# Side-chain replacements in a minibinder against an RloB domain-containing protein

The target is an RloB domain-containing protein from Bacteroidaceae.

Target sequence: MDKVFLLSDVDEFYDQLEKIFKGNQTDVQGRWVVSNPCFEIWLYYCYLDNPEKVLGCLKTEPITTRSKKMKALGNTLVSGGLNPCLAFENMLNGIEHCIAYYAEDDNRITVLYATQMHEMVQYL

Starting binder sequence: MIEIRLLADEDETVSEMADRALREVRRKYKETGAKAYVVEFEFPSGSRIYFVFLFESMTREERRRALRDKFVYLKEALNR

Predicted starting complex, target first:
């Protein structure tokens, strides 16, 4: 069978993800790749580590604007922003950082700074 | 990699979205022979879910290229 990954940001989408995870998840044969707040946290881990030191301001950012804030921070953290091609070249570091900082809440949804992107990258 | 964009119905389940995504991938495969797809669903809220299809027939080098293209695609799509 071909491999299917289901990618989503948590962002303001938390309630919908919770509804999906409480529903019948056995109907879909795929692996979830959820990023909190958004995909850019994966790119961040390819460049840097320890999100508490660099991205601490996201803790006080309203959930509705966290993704925008994360993207704006990404544009200032490295010259030229968080470049996906350079991130690809550094993805082994990204995998290590994803694993090191990974956590889920009681609803099995990734907490702030967590991403399951390593699930897809390691599989490929 | 072939990109397909769809609108999610308000009360569509993940299983229903997967069925629609697979039907679109099969249609595009008949036209293109491409072995890697991303199907984006956009909800009325503006949130998005992506179904990534990777065929088992892909070589290691094809998978690496598809992953690199995926990183580029997601960076741009999620900034829309």
């Amino acid at each position: 069978m071909d491999k299917v990954f289901l990618l989503s940001d948590v962002d303001e989408f938390y309630d919908q993800l919770e509804k999906i995870f409480k529903g019948n998840q056995t109907d879909v044969q795929g692996r979830w790749v959820v990023s909190n707040p958004c995909f850019e946290i994966w790119l961040y881990y390819c460049y840097l580590d320890n999100p508490e030191k660099v991205l601490g301001c996201l803790k006080t950012e309203p959930i509705t604007t966290r993704s925008k804030k994360m993207k704006a921070l990404g544009n200032t953290l490295v010259s030229g922003g968080l470049n996906p091609c350079l991130a690809f070249e550094n993805m082994l570091n990204g995998i290590e950082h994803c694993i090191a900082y990974y956590a889920e809440d009681d609803n099995r949804i990734t907490v702030l700074y967590a991403t399951q992107m390593h699930e897809m990258v390691q599989y490929l | 990699m072939i990109e397909i964009r769809l609108l999610a119905d308000e009360d569509e389940t993940v299983s229903e979205m997967a069925d629609r995504a697979l039907r679109e991938v099969r249609r595009k495969y008949k036209e293109t022979g491409a072995k890697a797809y991303v199907v984006e669903f956009e909800f009325p809220s503006g949130s998005r879910i992506y179904f990534v299809f990777l065929f088992e027939s892909m070589t290691r080098e094809e998978r690496r290229r598809a992953l690199r293209d995926k990183f580029v695609y997601l960076k741009e799509a999620l900034n829309r």

Nothing here is measured experimentally; all structures and binding effects are computational predictions.

## Strands 2 and 3 and the face of helix 2

With V52T, predicted binding comes out about equal to that of the starting design, which remains the incumbent, the best design so far. Binder Val52, in strand 3, pairs its backbone with target Phe5 and rests against target Leu7. The more polar threonine loses the Leu7 contact but keeps the backbone hydrogen bond, which may explain the tolerance.

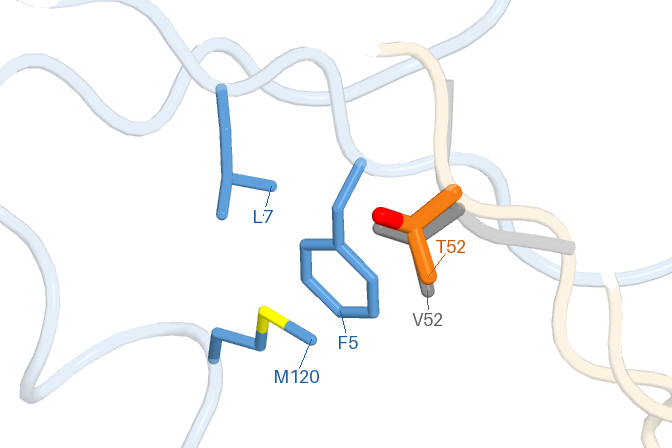
V52T beside target Phe5, Leu7 and Met120, with the old side chain gray, the new one orange and target residues blue. Each close-up shows one of several predicted models, with close polar atoms joined by dashes; a bond that most other predictions lack is treated as absent in the text.

F43M with L78F, set against the incumbent, gives a tie in predicted binding. In binder strand 2, methionine gives up the contacts of Phe43 with target Phe13 and Gln16. In helix 2, Phe78 retains target Phe39 and trades a backbone hydrogen bond to target Lys71 for packing against Lys71 and Asp9. Neither replacement is kept.

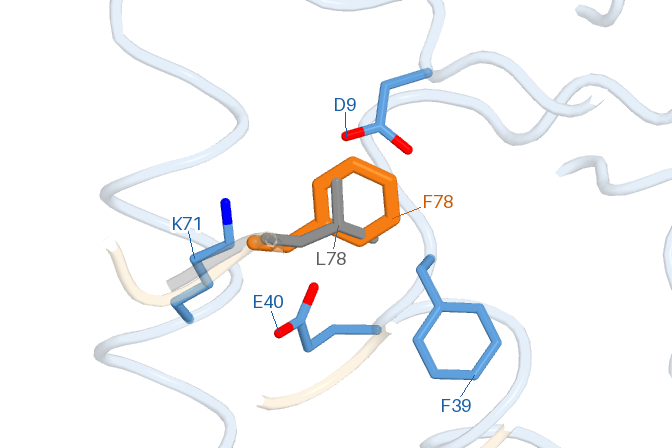
L78F with target Asp9, Phe39, Glu40 and Lys71.

Judged against the incumbent, F71R confers diminished predicted binding. Binder Phe71 projects from helix 2 among target Trp42, Phe88, Met117 and Val121. The mutant cannot be placed reliably on the target, but burying a charge in such nonpolar surroundings is a likely penalty.

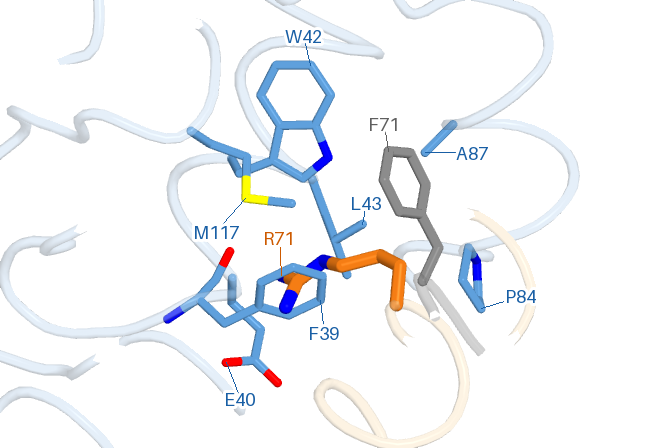
F71R laid onto the incumbent's pose, near target Phe39, Trp42, Pro84 and Met117.

With L67P and R68G, modelled binding comes out weaker than for the incumbent. Binder Leu67 ordinarily meets target Phe88, Met91, Val121 and Leu124, while Arg68 lies against target Cys85 and Phe88. The mutant's pose is uncertain. Proline and glycine both remove packing surface and tend to destabilize helices, so either could be responsible.

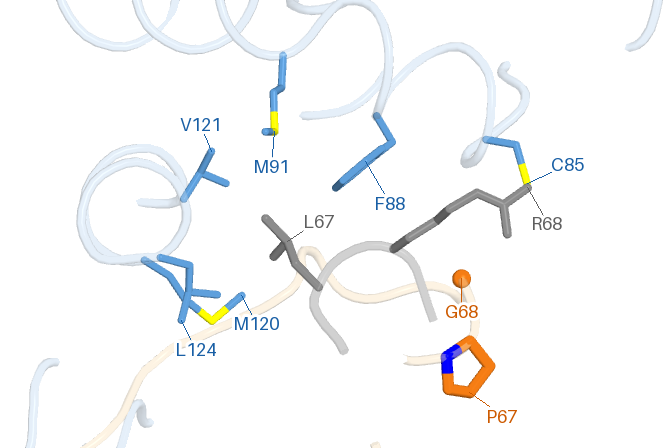
L67P and R68G with target Cys85, Phe88, Met91, Val121 and Leu124.

F43M alone versus the incumbent is a computed tie. Here binder Met43 keeps target Phe13 but releases Gln16, and binder Val14 picks up both. Binder Ser47, Arg68 and Val72 lose their contacts with target Phe13, Cys85 and Pro84, respectively. An aromatic ring at position 43 appears dispensable, although Phe43 stays.

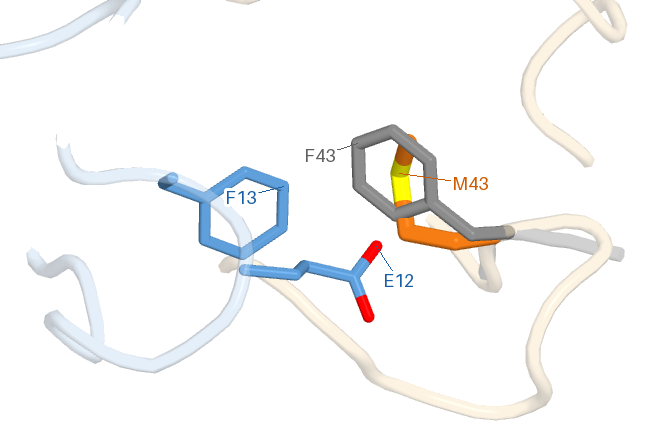
F43M near target Glu12 and Phe13, with the old binder laid onto the new pose.

Relative to the incumbent, L54E with R63V confers diminished predicted binding. Binder Leu54, in strand 3, hydrogen-bonds to the backbone of target Lys3 and covers target Phe5 and Leu124; binder Arg63 also touches Leu124. No dependable pose emerges for the mutant. Glutamate probably suits this nonpolar patch poorly, but its effect cannot be separated from that of the valine.

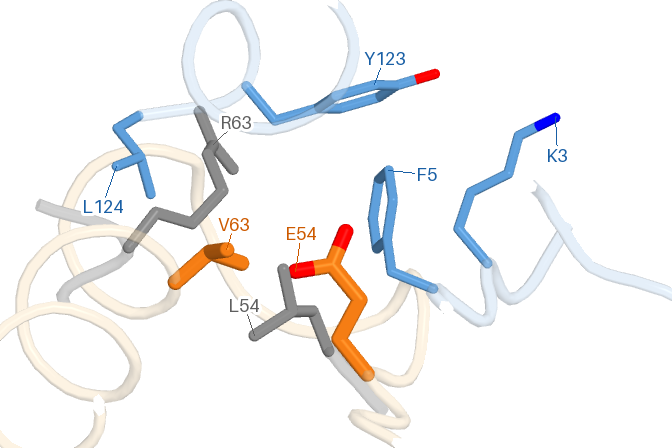
L54E and R63V with target Lys3, Phe5, Tyr123 and Leu124.

With F55I and K75H, computed binding comes out weaker than for the incumbent. Binder Phe55, in a loop, contacts target Asp2, and Lys75 stretches from helix 2 across target Leu43 and Pro84. The mutant's placement is too uncertain to supply new contacts, leaving the cause unresolved.

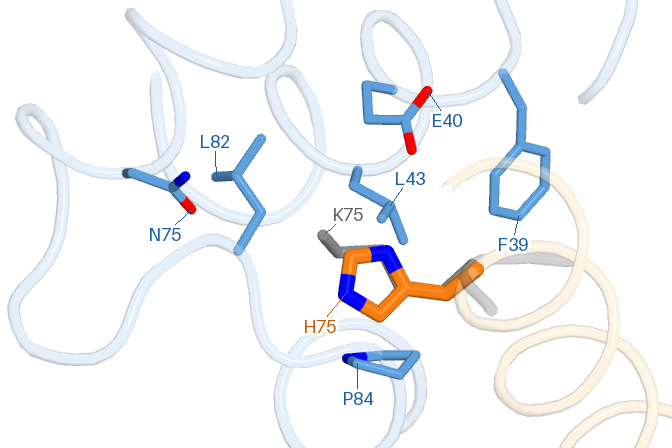
K75H with target Phe39, Glu40, Leu43 and Pro84.

## Strand 3 and its neighbors

S47F versus the incumbent gives a large predicted advantage to the mutant, which becomes the incumbent. Binder Ser47, near the start of strand 3, touches only target Phe13, whereas phenylalanine reaches target Ser8, Phe13, Gln16 and Ile20. Binder Ser45 also gains a hydrogen bond to Gln16, while binder Val14 releases Ile20. The ring probably fills a largely hydrophobic recess that serine leaves open.

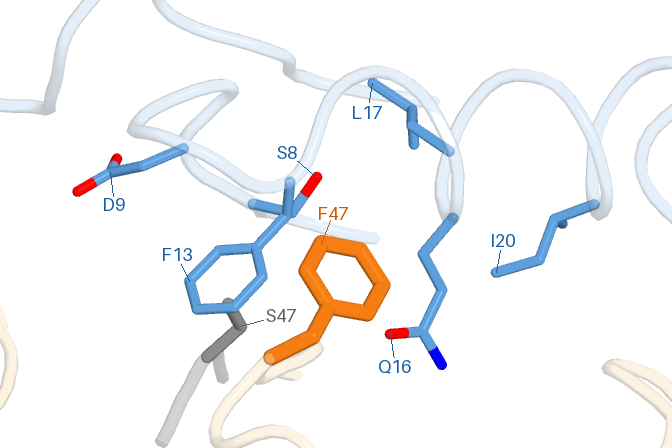
S47F among target Ser8, Phe13, Gln16, Leu17 and Ile20.

Judged against this incumbent, F47S with E56K confers greatly diminished predicted binding. Binder Ser47 holds target Phe13 and Gln16 but loses Ser8 and Ile20. In the binder loop, Lys56 lies against target Asp2, where Glu56 makes a backbone hydrogen bond. Given the effect of S47F alone, removing the ring is the likely main cause, though a contribution from E56K is not excluded.

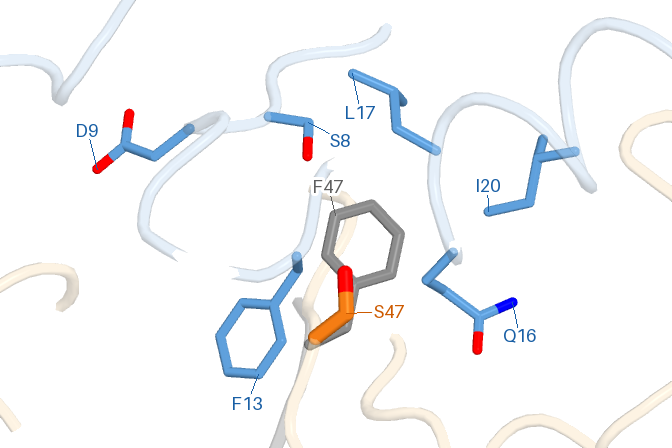
F47S among target Ser8, Phe13, Gln16 and Ile20.

With F53I and R64G, predicted binding comes out about equal to the incumbent's, and neither is retained. Isoleucine preserves the contact between binder position 53 and target Val4, suggesting that a smaller hydrophobe suffices. In helix 2, glycine all but abandons the contact of Arg64 with target Phe88, at no evident net cost.

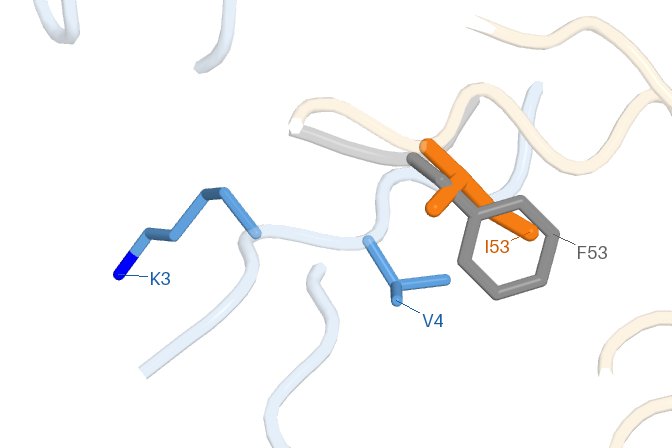
F53I beside target Lys3 and Val4.

I49R versus the incumbent gives a large predicted advantage to the incumbent. Binder Ile49, in strand 3, sits against target Leu6 and Trp32. Arginine leaves both, touching target Phe13 and hydrogen-bonding to target Ser8 and the Asp9 backbone. Binder Phe47 also loses target Ile20, and binder Phe43 and Ser45 lose target Gln16. The new polar bonds apparently cannot repay the disrupted packing.

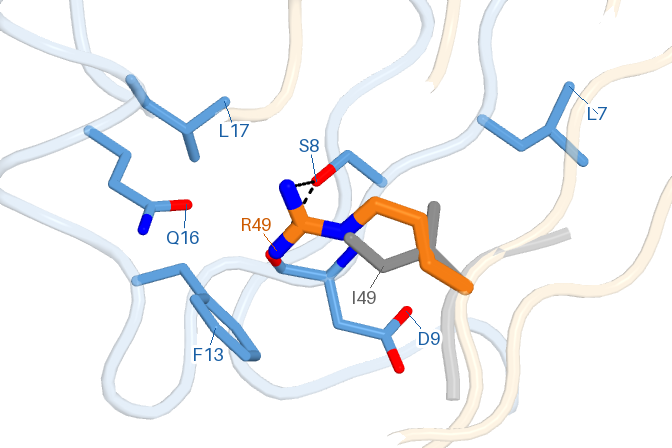
I49R near target Ser8, Asp9 and Phe13, with the old binder laid onto the new pose.

Compared with the incumbent, E56W with L67M confers essentially no change in modelled binding and is not adopted. Binder Trp56 exchanges the backbone hydrogen bond to target Asp2 for contact with target Met1. Binder Met67 keeps target Phe88, Val121 and Leu124 and swaps Met91 for Met120, consistent with a patch that accepts either aliphatic side chain.

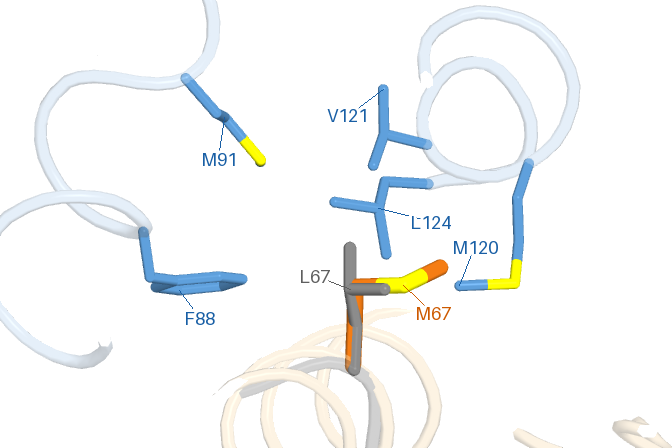
L67M with target Phe88, Met91, Met120, Val121 and Leu124.

With F43Y and F47L, computed binding comes out level with the incumbent's, so both phenylalanines stay. Binder position 43 shifts from target Gln16 to Ile20. Binder Leu47 keeps target Phe13 and Gln16 and adds Leu17, but loses Ser8 and Ile20. Hydrophobic bulk may matter more than aromaticity at 47, although the tyrosine could be compensating.

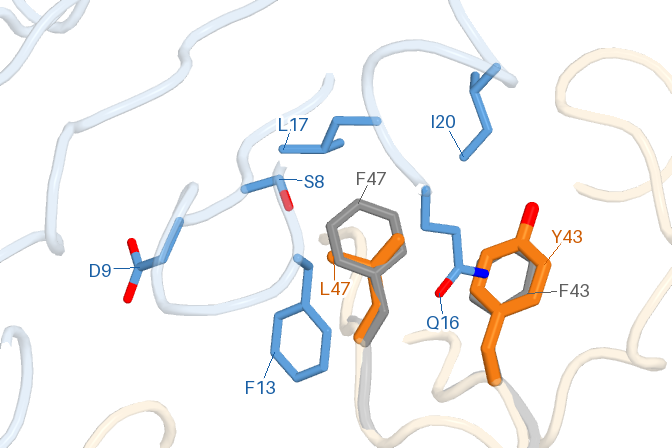
F47L and F43Y with target Phe13, Gln16, Leu17 and Ile20.

## The helices and the interface rim

L74S versus the incumbent is a predicted tie, and leucine stays. Binder Leu74, in helix 2, bridges target Leu7 and Phe39; serine reaches only Phe39. Among other shifts, binder Asn79 loses its hydrogen bond to target Glu40, while binder Tyr50 settles against Leu7, perhaps covering for the missing leucine.

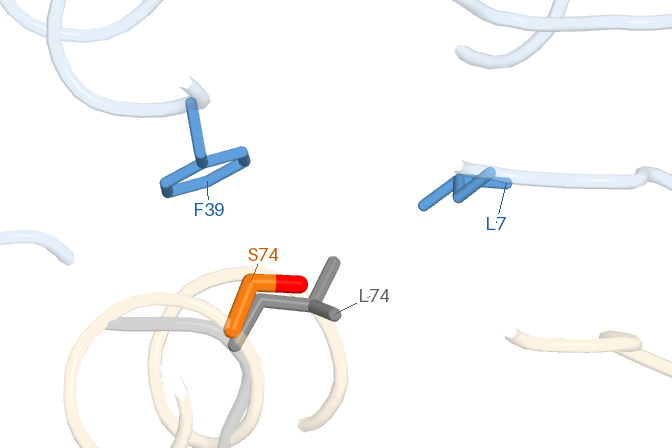
L74S beside target Leu7 and Phe39.

Judged against the incumbent, Y50F with L78S confers improved predicted binding, and both are carried forward. In strand 3, binder Phe50 keeps the backbone pairing with target Leu7 and adds packing against it. Binder Ser78 gives up leucine's contacts with target Asp9 and Phe39, retains the backbone bond to target Lys71, and adds side-chain hydrogen bonds to target Glu40 and Lys71. A hydroxyl plausibly suits these charged neighbors, but neither replacement is tested alone.

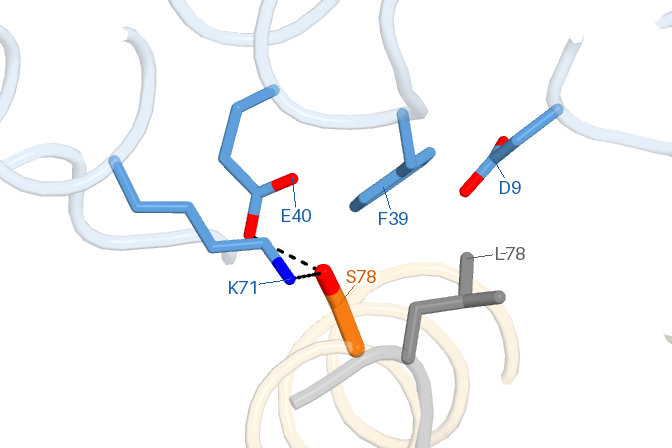
L78S with target Asp9, Phe39, Glu40 and Lys71.

With G46L and K75Y, modelled binding comes out about equal to the new incumbent's, and neither is kept. Binder position 46 only grazes target Phe13, whether glycine or leucine. Binder Tyr75 forfeits lysine's salt bridge with target Glu40 but still covers target Leu43 and Pro84. Binder Asn79 gains a hydrogen bond to Glu40, possibly offsetting the loss.

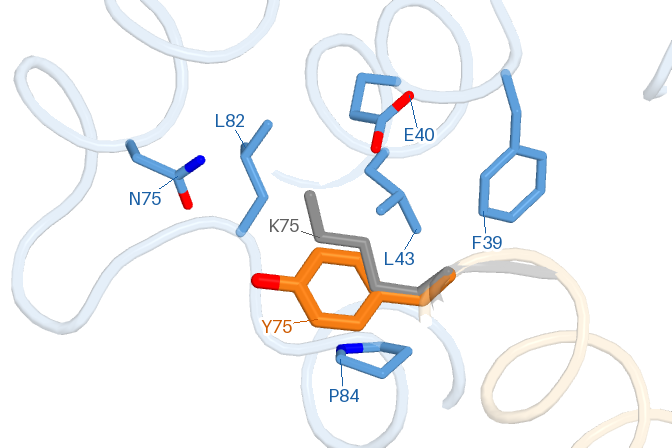
K75Y with target Glu40, Leu43 and Pro84.

A18Y with K70L, set against the incumbent, gives the predicted advantage to the mutant, which takes its place. In helix 1, binder Ala18 scarcely reaches target Val28, whereas tyrosine lies against both Val28 and Val4. In helix 2, Lys70 has no lasting target contact, while leucine meets target Met120, which binder Val52 relinquishes. Both plausibly extend the hydrophobic interface, though their separate shares are unknown.

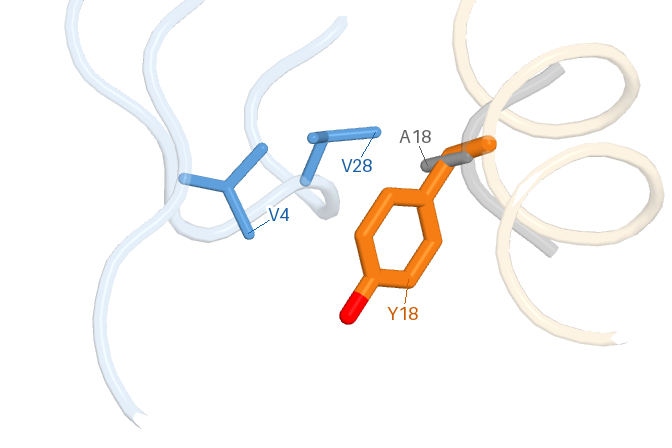
A18Y beside target Val4 and Val28.

## The whole interface

The best design overall carries A18Y, S47F, Y50F, K70L and L78S. It is predicted to bind far better than the starting design, and its interface is modelled with confidence.

Final binder sequence: MIEIRLLADEDETVSEMYDRALREVRRKYKETGAKAYVVEFEFPSGFRIFFVFLFESMTREERRRALRDLFVYLKEASNR

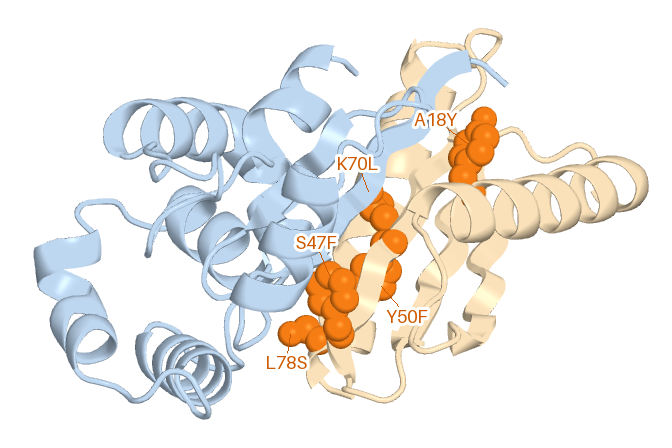
The final complex, with the target pale blue, the binder pale orange and side chains that differ from the start as orange spheres.

The predictions favor a binder that pairs its backbone at positions 50, 52 and 54 with target Leu7, Phe5 and Lys3, and flanks that pairing with nonpolar side chains. Single replacements give the clearest preferences: a large hydrophobe at binder 47 against target Phe13 and Ile20, isoleucine at 49 against target Trp32, and phenylalanine at 71 against target Trp42, Phe88 and Val121.

Paired replacements, with less certainty about each position, support leucine at binder 54, leucine or methionine at 67, aromatic rings at 18 and 50, and leucine at 70. They also support a small hydrogen-bonding residue at 78, facing target Glu40 and Lys71. Binder positions 43, 52, 53, 64 and 74 appear more permissive.

The predictions disfavor serine at binder 47 and arginine at 49 or 71, along with the pairs L67P with R68G, L54E with R63V, and F55I with K75H. Overall, they favor covering the target's hydrophobic patches with nonpolar bulk and placing polar side chains beside its charged residues.